The target is a tetratricopeptide repeat protein from Parvularcula, and the sequence used here may be just one domain of it.

Target sequence: MPILLFSAVQAADLQPYGREVCSVETGPEVGVGILCERALVALEAREVSVARELSETASKLAPSHPGVWIVRAKVARSVRQLDEARKHFEKAASLEPDNPAILIAAGDFEAEEGNVRGAAGLYERAAVIDPSYPGLAARLEALGDDVKPNEI

Starting binder, a minibinder of 92 residues: MSKFLAKEGVDVLVIQVSKDGEVVSSLEVPIEKFEERLRELKKQIEESGYEVDDIKEIYVFFFDQNDNFKFEKKILNEEELKEMKEYLKSLN

The site was almost entirely helical. It ran from the target's Pro28 and Gly31, across Ile34, Leu35 and Arg38, to Ala45 and the loop residue Glu47, and included the stretch from Val50 to Leu61. The binder met it with four β-strands and their loops. All structures and outcomes here were computed rather than measured, so every statement about binding is a prediction from a modelled interface.

Each trial made one mutation in the incumbent, the best binder so far, and was judged against it.

## Trial 1: Ser26Gln

With Ser26Gln, predicted affinity decreased. The binder's Ser26, on strand 2, had nestled against the target's Gly31 and hydrogen-bonded to the backbone there and at Pro28. The variant could not be placed reliably. Glycine lets a partner approach a helix closely, and glutamine was probably too long for the gap.

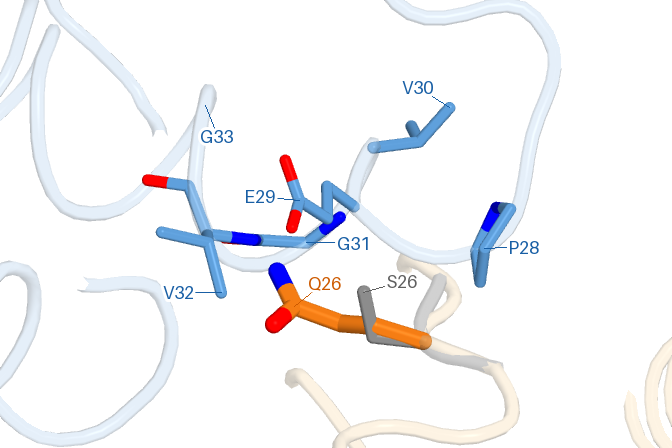
Ser26Gln laid onto the earlier pose near the target's Pro28 and Gly31, with the old side chain gray, the new one orange and target residues blue. In every panel, a dashed line is a polar contact in that particular model; the discussion ignores those that don't recur across predictions.

## Trial 2: Phe71Arg

Phe71Arg was predicted to bind worse. On strand 4, the binder's Phe71 had rested against the target's Val50, Glu53 and Leu54. Arginine might seem a natural partner for Glu53, but no dependable pose emerged, suggesting that nonpolar cover for the valine and leucine mattered more.

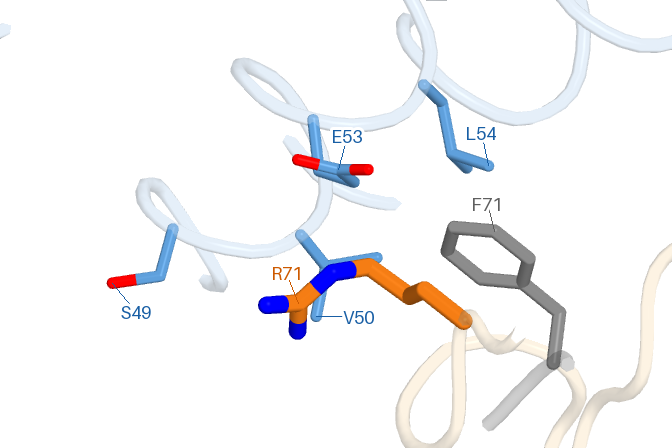
Phe71Arg with the target's Val50, Glu53 and Leu54.

## Trial 3: Phe63Arg

Computed binding went down with Phe63Arg. The binder's ring, on strand 3, had touched the target's Leu35, Arg38 and Leu54, and without it the docking became uncertain. The mutation likely both sacrificed flat packing surface and put a positive charge beside another.

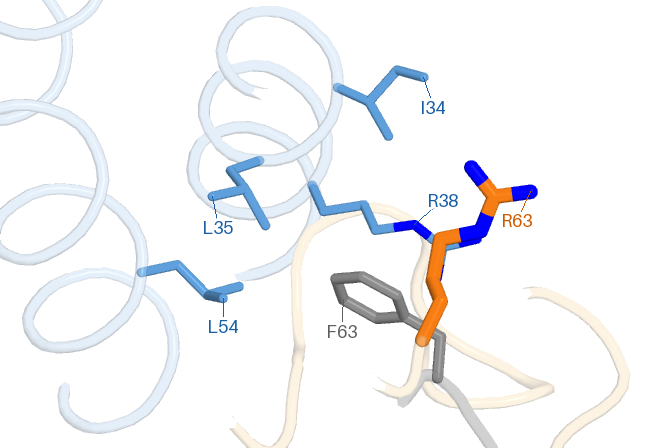
Phe63Arg laid onto the earlier pose, by the target's Leu35, Arg38 and Leu54.

## Trial 4: Phe61Tyr

Phe61Tyr was predicted to be damaging. The binder's Phe61, also on strand 3, had lain against the target's Leu35, Thr57 and Leu61. Tyrosine adds only a hydroxyl, yet the variant had no well-defined binding mode. A buried hydroxyl needs both room and a hydrogen-bond partner, and this one may have lacked either.

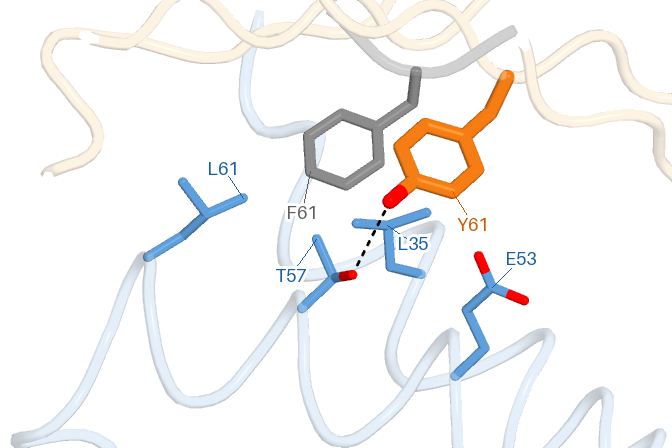
Phe61Tyr among the target's Leu35, Thr57 and Leu61.

## Trial 5: Tyr59Phe

Predicted affinity fell with Tyr59Phe. The binder's Tyr59, on strand 3, had leaned on the target's Leu61, and the variant's placement was unreliable. Phenylalanine should suit a leucine neighbor, and the hydroxyl had no identified bond to the target, so the contacts did not explain the loss.

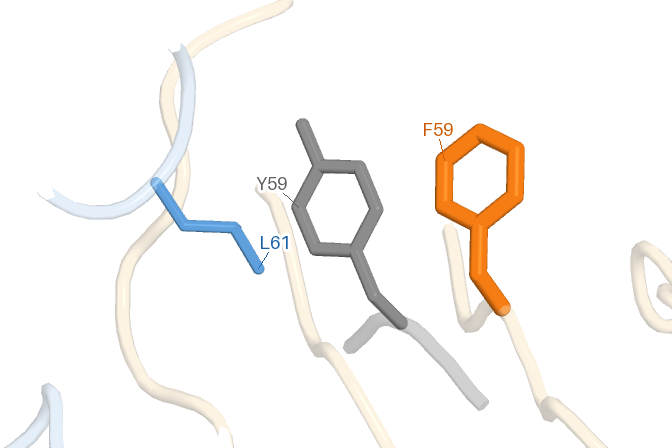
Tyr59Phe beside the target's Leu61.

## Trial 6: Ser26Arg

Ser26Arg lowered predicted affinity. Serine's close fit against the target's Pro28 and Gly31 gave way to an uncertain pose. A long neutral side chain and a long charged one had now both fared worse here, pointing to size as the likely problem.

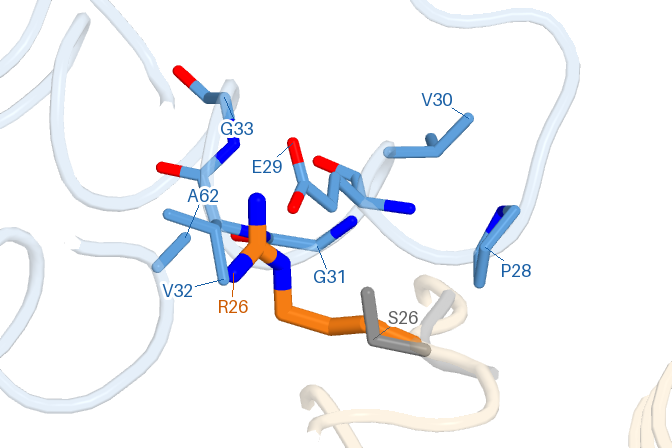
Ser26Arg laid onto the earlier pose, near the target's Pro28 through Gly33.

## Trial 7: Asp11Asn

With Asp11Asn, predicted affinity rose sharply, and this variant became the incumbent. Neither residue at this strand 1 position made steady contact with the target. Elsewhere, the binder's Leu27 gained packing against the target's Val30, and the binder's Gln44 hydrogen-bonded to the backbone of the target's Gly27. The binder's Val14 left the target's Gly31 and Ile34.

Removing a negative charge may have altered how the strand or the whole binder settled, but no direct contact accounted for the gain.

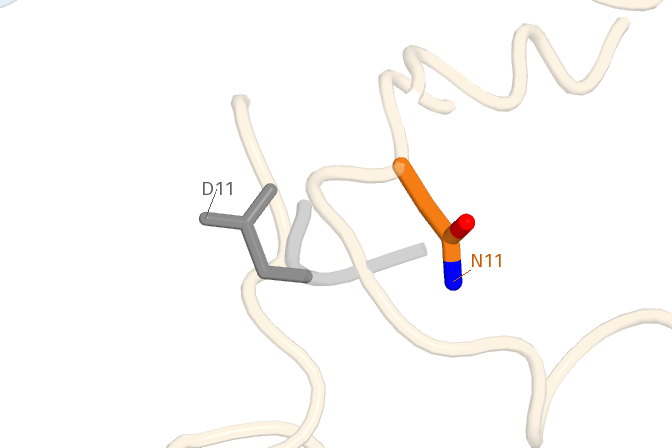
Asp11Asn, with the old binder laid onto the new pose and no target residue close enough to draw.

## Trial 8: Phe69Tyr

Phe69Tyr was predicted to be tolerated, with binding about level, and the incumbent stayed. Both rings at this binder loop position touched the target's Val41, Ala42, Ala45 and Glu47, although the variant lost a salt bridge between the binder's Lys73 and the target's Glu53. Near the site's polar edge, the hydroxyl could perhaps reach water.

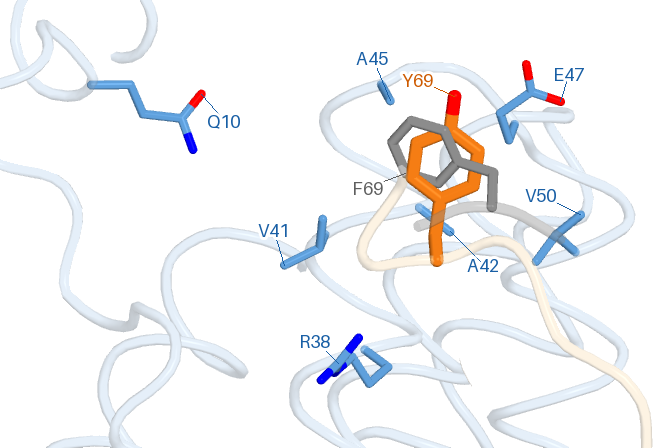
Phe69Tyr with the target's Val41, Ala42, Ala45 and Glu47.

## Trial 9: Phe71Tyr

Phe71Tyr was predicted to bind far worse. Phenylalanine had fitted against the target's Val50, Glu53 and Leu54, whereas tyrosine yielded no trustworthy complex. Together with the arginine result, this suggested a snug spot with little tolerance for a longer, polar-tipped side chain, even an aromatic one.

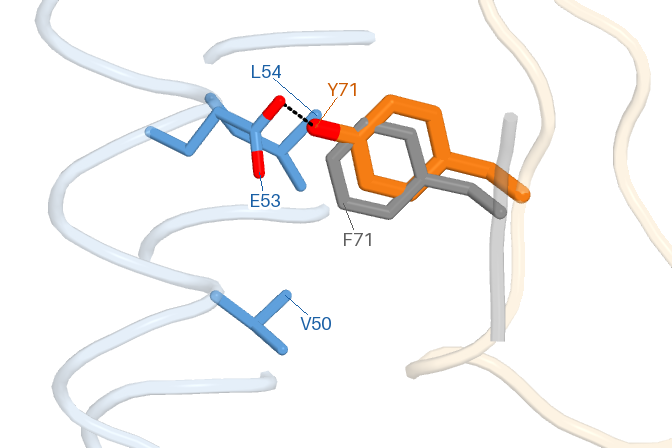
Phe71Tyr by the target's Val50, Glu53 and Leu54.

## Trial 10: Phe63Ile

Computed binding went down steeply with Phe63Ile. The binder lost the ring that had met the target's Leu35 and Arg38, and its position became doubtful. Isoleucine is hydrophobic and suits strands, so those qualities were apparently not enough. It probably lacked phenylalanine's reach and flat face.

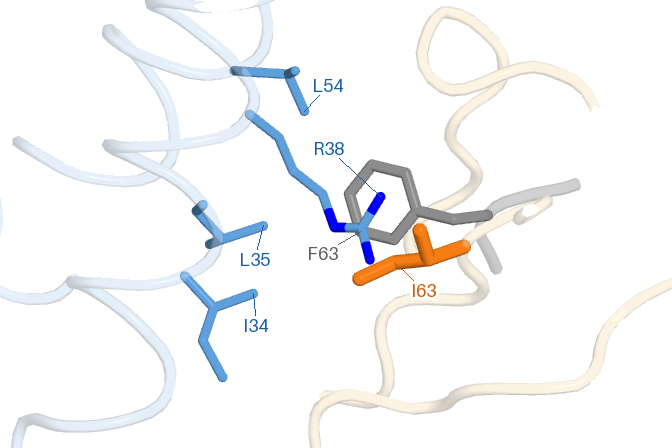
Phe63Ile near the target's Leu35, Arg38 and Leu54.

## Trial 11: Ser26Ala

Ser26Ala was predicted to be advantageous and was carried forward alongside Asp11Asn. In the outgoing incumbent, serine had hydrogen-bonded to the target's backbone at Pro28, Gly31 and Val32. Alanine only grazed Pro28 and Gly31.

The surrounding interface shifted too. The binder's Leu13 and Ile15 gained packing on the target's Ile34 and Gly31, respectively, and the binder's Glu28 formed a salt bridge with the target's Arg38. The binder's Leu27 and Gln44 lost their recently gained contacts, and its Phe63 left the target's Leu35. A small side chain with no hydroxyl to satisfy may have allowed a better overall fit, outweighing the lost hydrogen bonds.

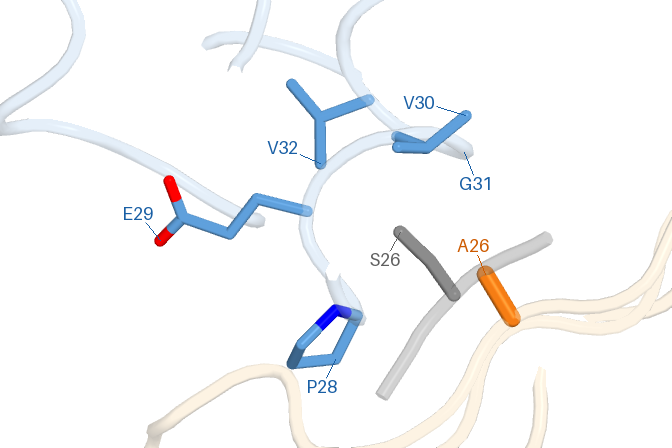
Ser26Ala beside the target's Pro28, Gly31 and Val32.

## Trial 12: Glu46Lys

Glu46Lys left predicted affinity essentially unchanged and was not kept. Neither side chain, on the binder's second helix, engaged the target steadily, which probably explains why even a charge reversal mattered so little.

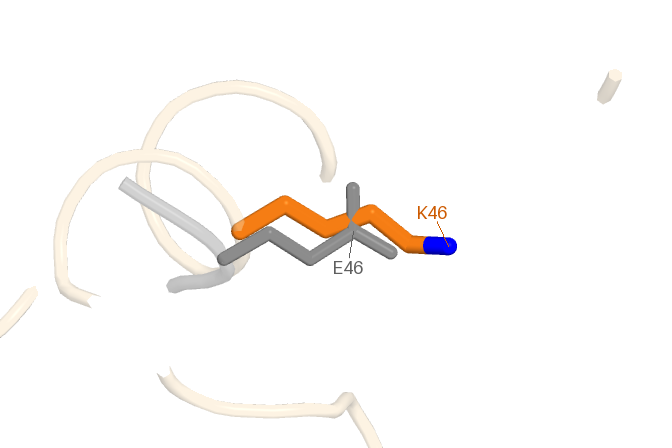
Glu46Lys, with no target residue near enough to draw.

## Trial 13: Arg37Gln

Computed binding held steady with Arg37Gln, so the incumbent remained. This position, on the same binder helix, had no lasting target contact before or after. Its positive charge appeared dispensable.

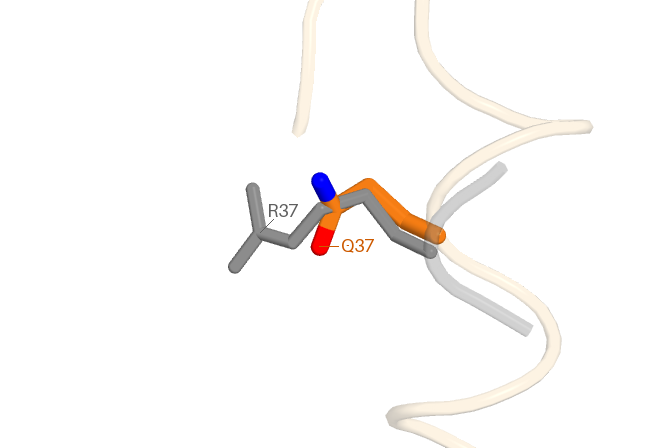
Arg37Gln, with no target residue within drawing range.

## Trial 14: Asn68Pro

Asn68Pro was predicted to be tolerated, but offered no clear gain and was not adopted. In this binder loop, asparagine had just brushed the target's Arg38, while proline hydrogen-bonded to it through the backbone. The loop seemed to accept proline's rigidity, but an extra hydrogen bond did not translate into better computed binding.

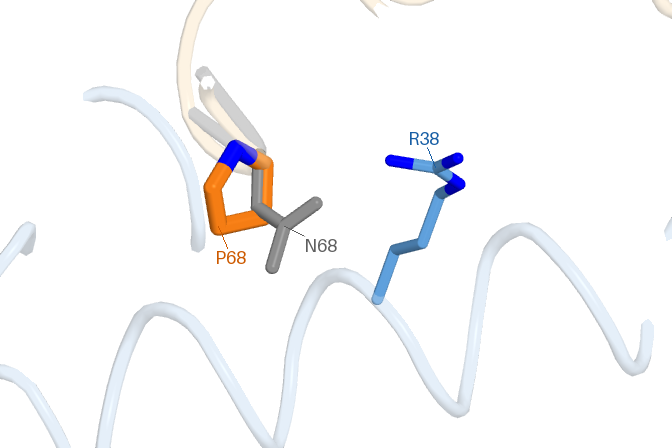
Asn68Pro next to the target's Arg38.

## Trial 15: Glu22Lys

Glu22Lys was predicted to bind about as well as the incumbent, which was retained. Neither residue in this binder loop held a contact with the target, so the reversed charge presumably faced solvent.

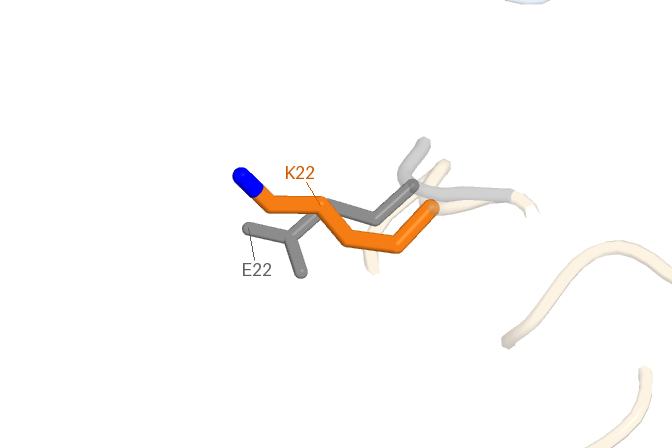
Glu22Lys, shown without target residues because none lay close enough.

## Trial 16: Lys73Pro

Predicted affinity fell a long way with Lys73Pro. The binder's Lys73, on strand 4, had made a salt bridge with the target's Glu53 and a hydrogen bond to Thr57. Proline merely rested against Glu53.

The salt bridge had vanished in trial 8 at little predicted cost, so its loss was probably not the whole explanation. Proline lacks a backbone NH and may also have distorted the strand carrying the binder's Phe71.

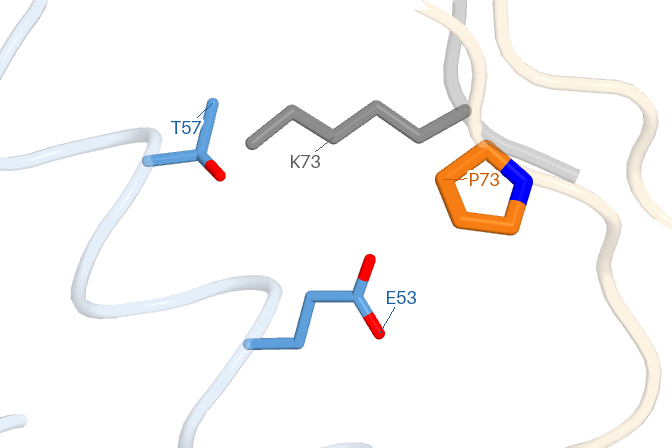
Lys73Pro with the target's Glu53 and Thr57.

## Trial 17: Phe63Lys

Phe63Lys brought a large decrease in predicted affinity. In this incumbent, the binder's Phe63 packed only against the target's Arg38, yet lysine left the complex without a convincing pose. Charge repulsion may have contributed, but neutral isoleucine had also been damaging. The loss common to all three replacements was the aromatic ring.

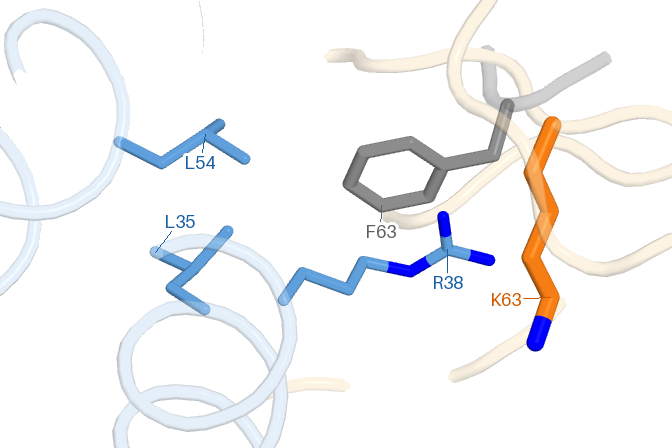
Phe63Lys laid onto the earlier pose, near the target's Leu35, Arg38 and Leu54.

## Trial 18: Ile15Ala

Ile15Ala was predicted to be severely damaging. From strand 1, the binder's Ile15 had spanned the target's Gly31, Leu35 and Leu61, whereas alanine made no stable contact. The binder's Leu13 also lost the target's Ile34 and Leu35, and the binder's Val23 lost the target's Glu29. New packing by the binder's Ala26 on the target's Gly31, and by its Phe63 on the target's Leu35, did not compensate. Isoleucine's bulk likely anchored this part of the interface.

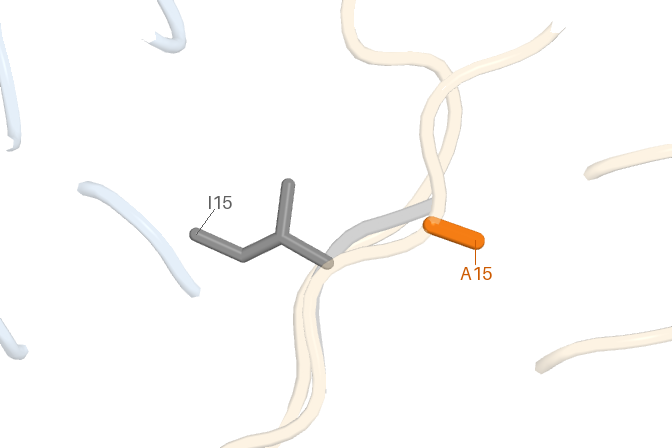
Ile15Ala, with the old binder laid onto the new pose and no target residue close enough to show.

## The final design

The best design was the one from trial 11, carrying Asp11Asn and Ser26Ala. It was predicted to bind far better than the start, and its interface was modelled with confidence.

Final sequence: MSKFLAKEGVNVLVIQVSKDGEVVSALEVPIEKFEERLRELKKQIEESGYEVDDIKEIYVFFFDQNDNFKFEKKILNEEELKEMKEYLKSLN

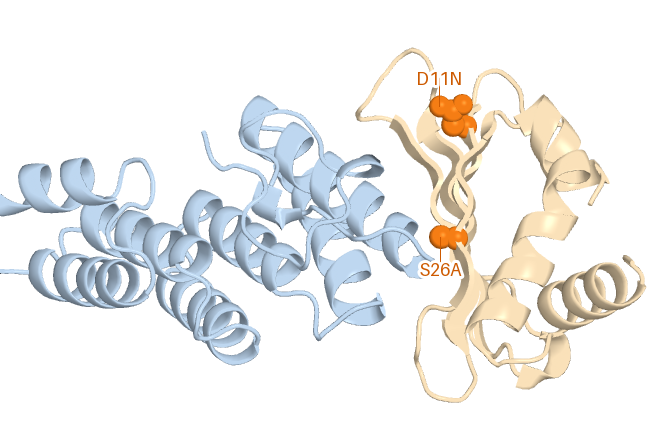
The whole final complex, with the target pale blue, the binder pale orange and the side chains that differ from the start as orange spheres.

## What this target wants

The predictions favored a hydrophobic sheet laid across the target's helices. Binder position 15 needed nonpolar bulk, supplied by isoleucine, over the target's Gly31, Leu35 and Leu61. Phenylalanine was preferred at 61, against the target's Leu35, Leu54 and Thr57; at 63, against Arg38; and at 71, against Val50, Glu53 and Leu54. Tyrosine was preferred at binder position 59, while either ring served at 69.

The models also favored lysine at binder position 73, facing the target's Glu53 and Thr57, a small residue at 26, best of all alanine, and asparagine over aspartate at 11. The binder's Leu13, Val23 and Glu28 completed the interface, the last pairing with the target's Arg38, but were never mutated. Charge changes at binder positions 22, 37 and 46 made little predicted difference.

The predictions argued against long side chains at binder position 26, hydroxyls on the rings at 61 and 71, arginine at 71, nonaromatic residues at 63, shrinking 15 and proline at 73.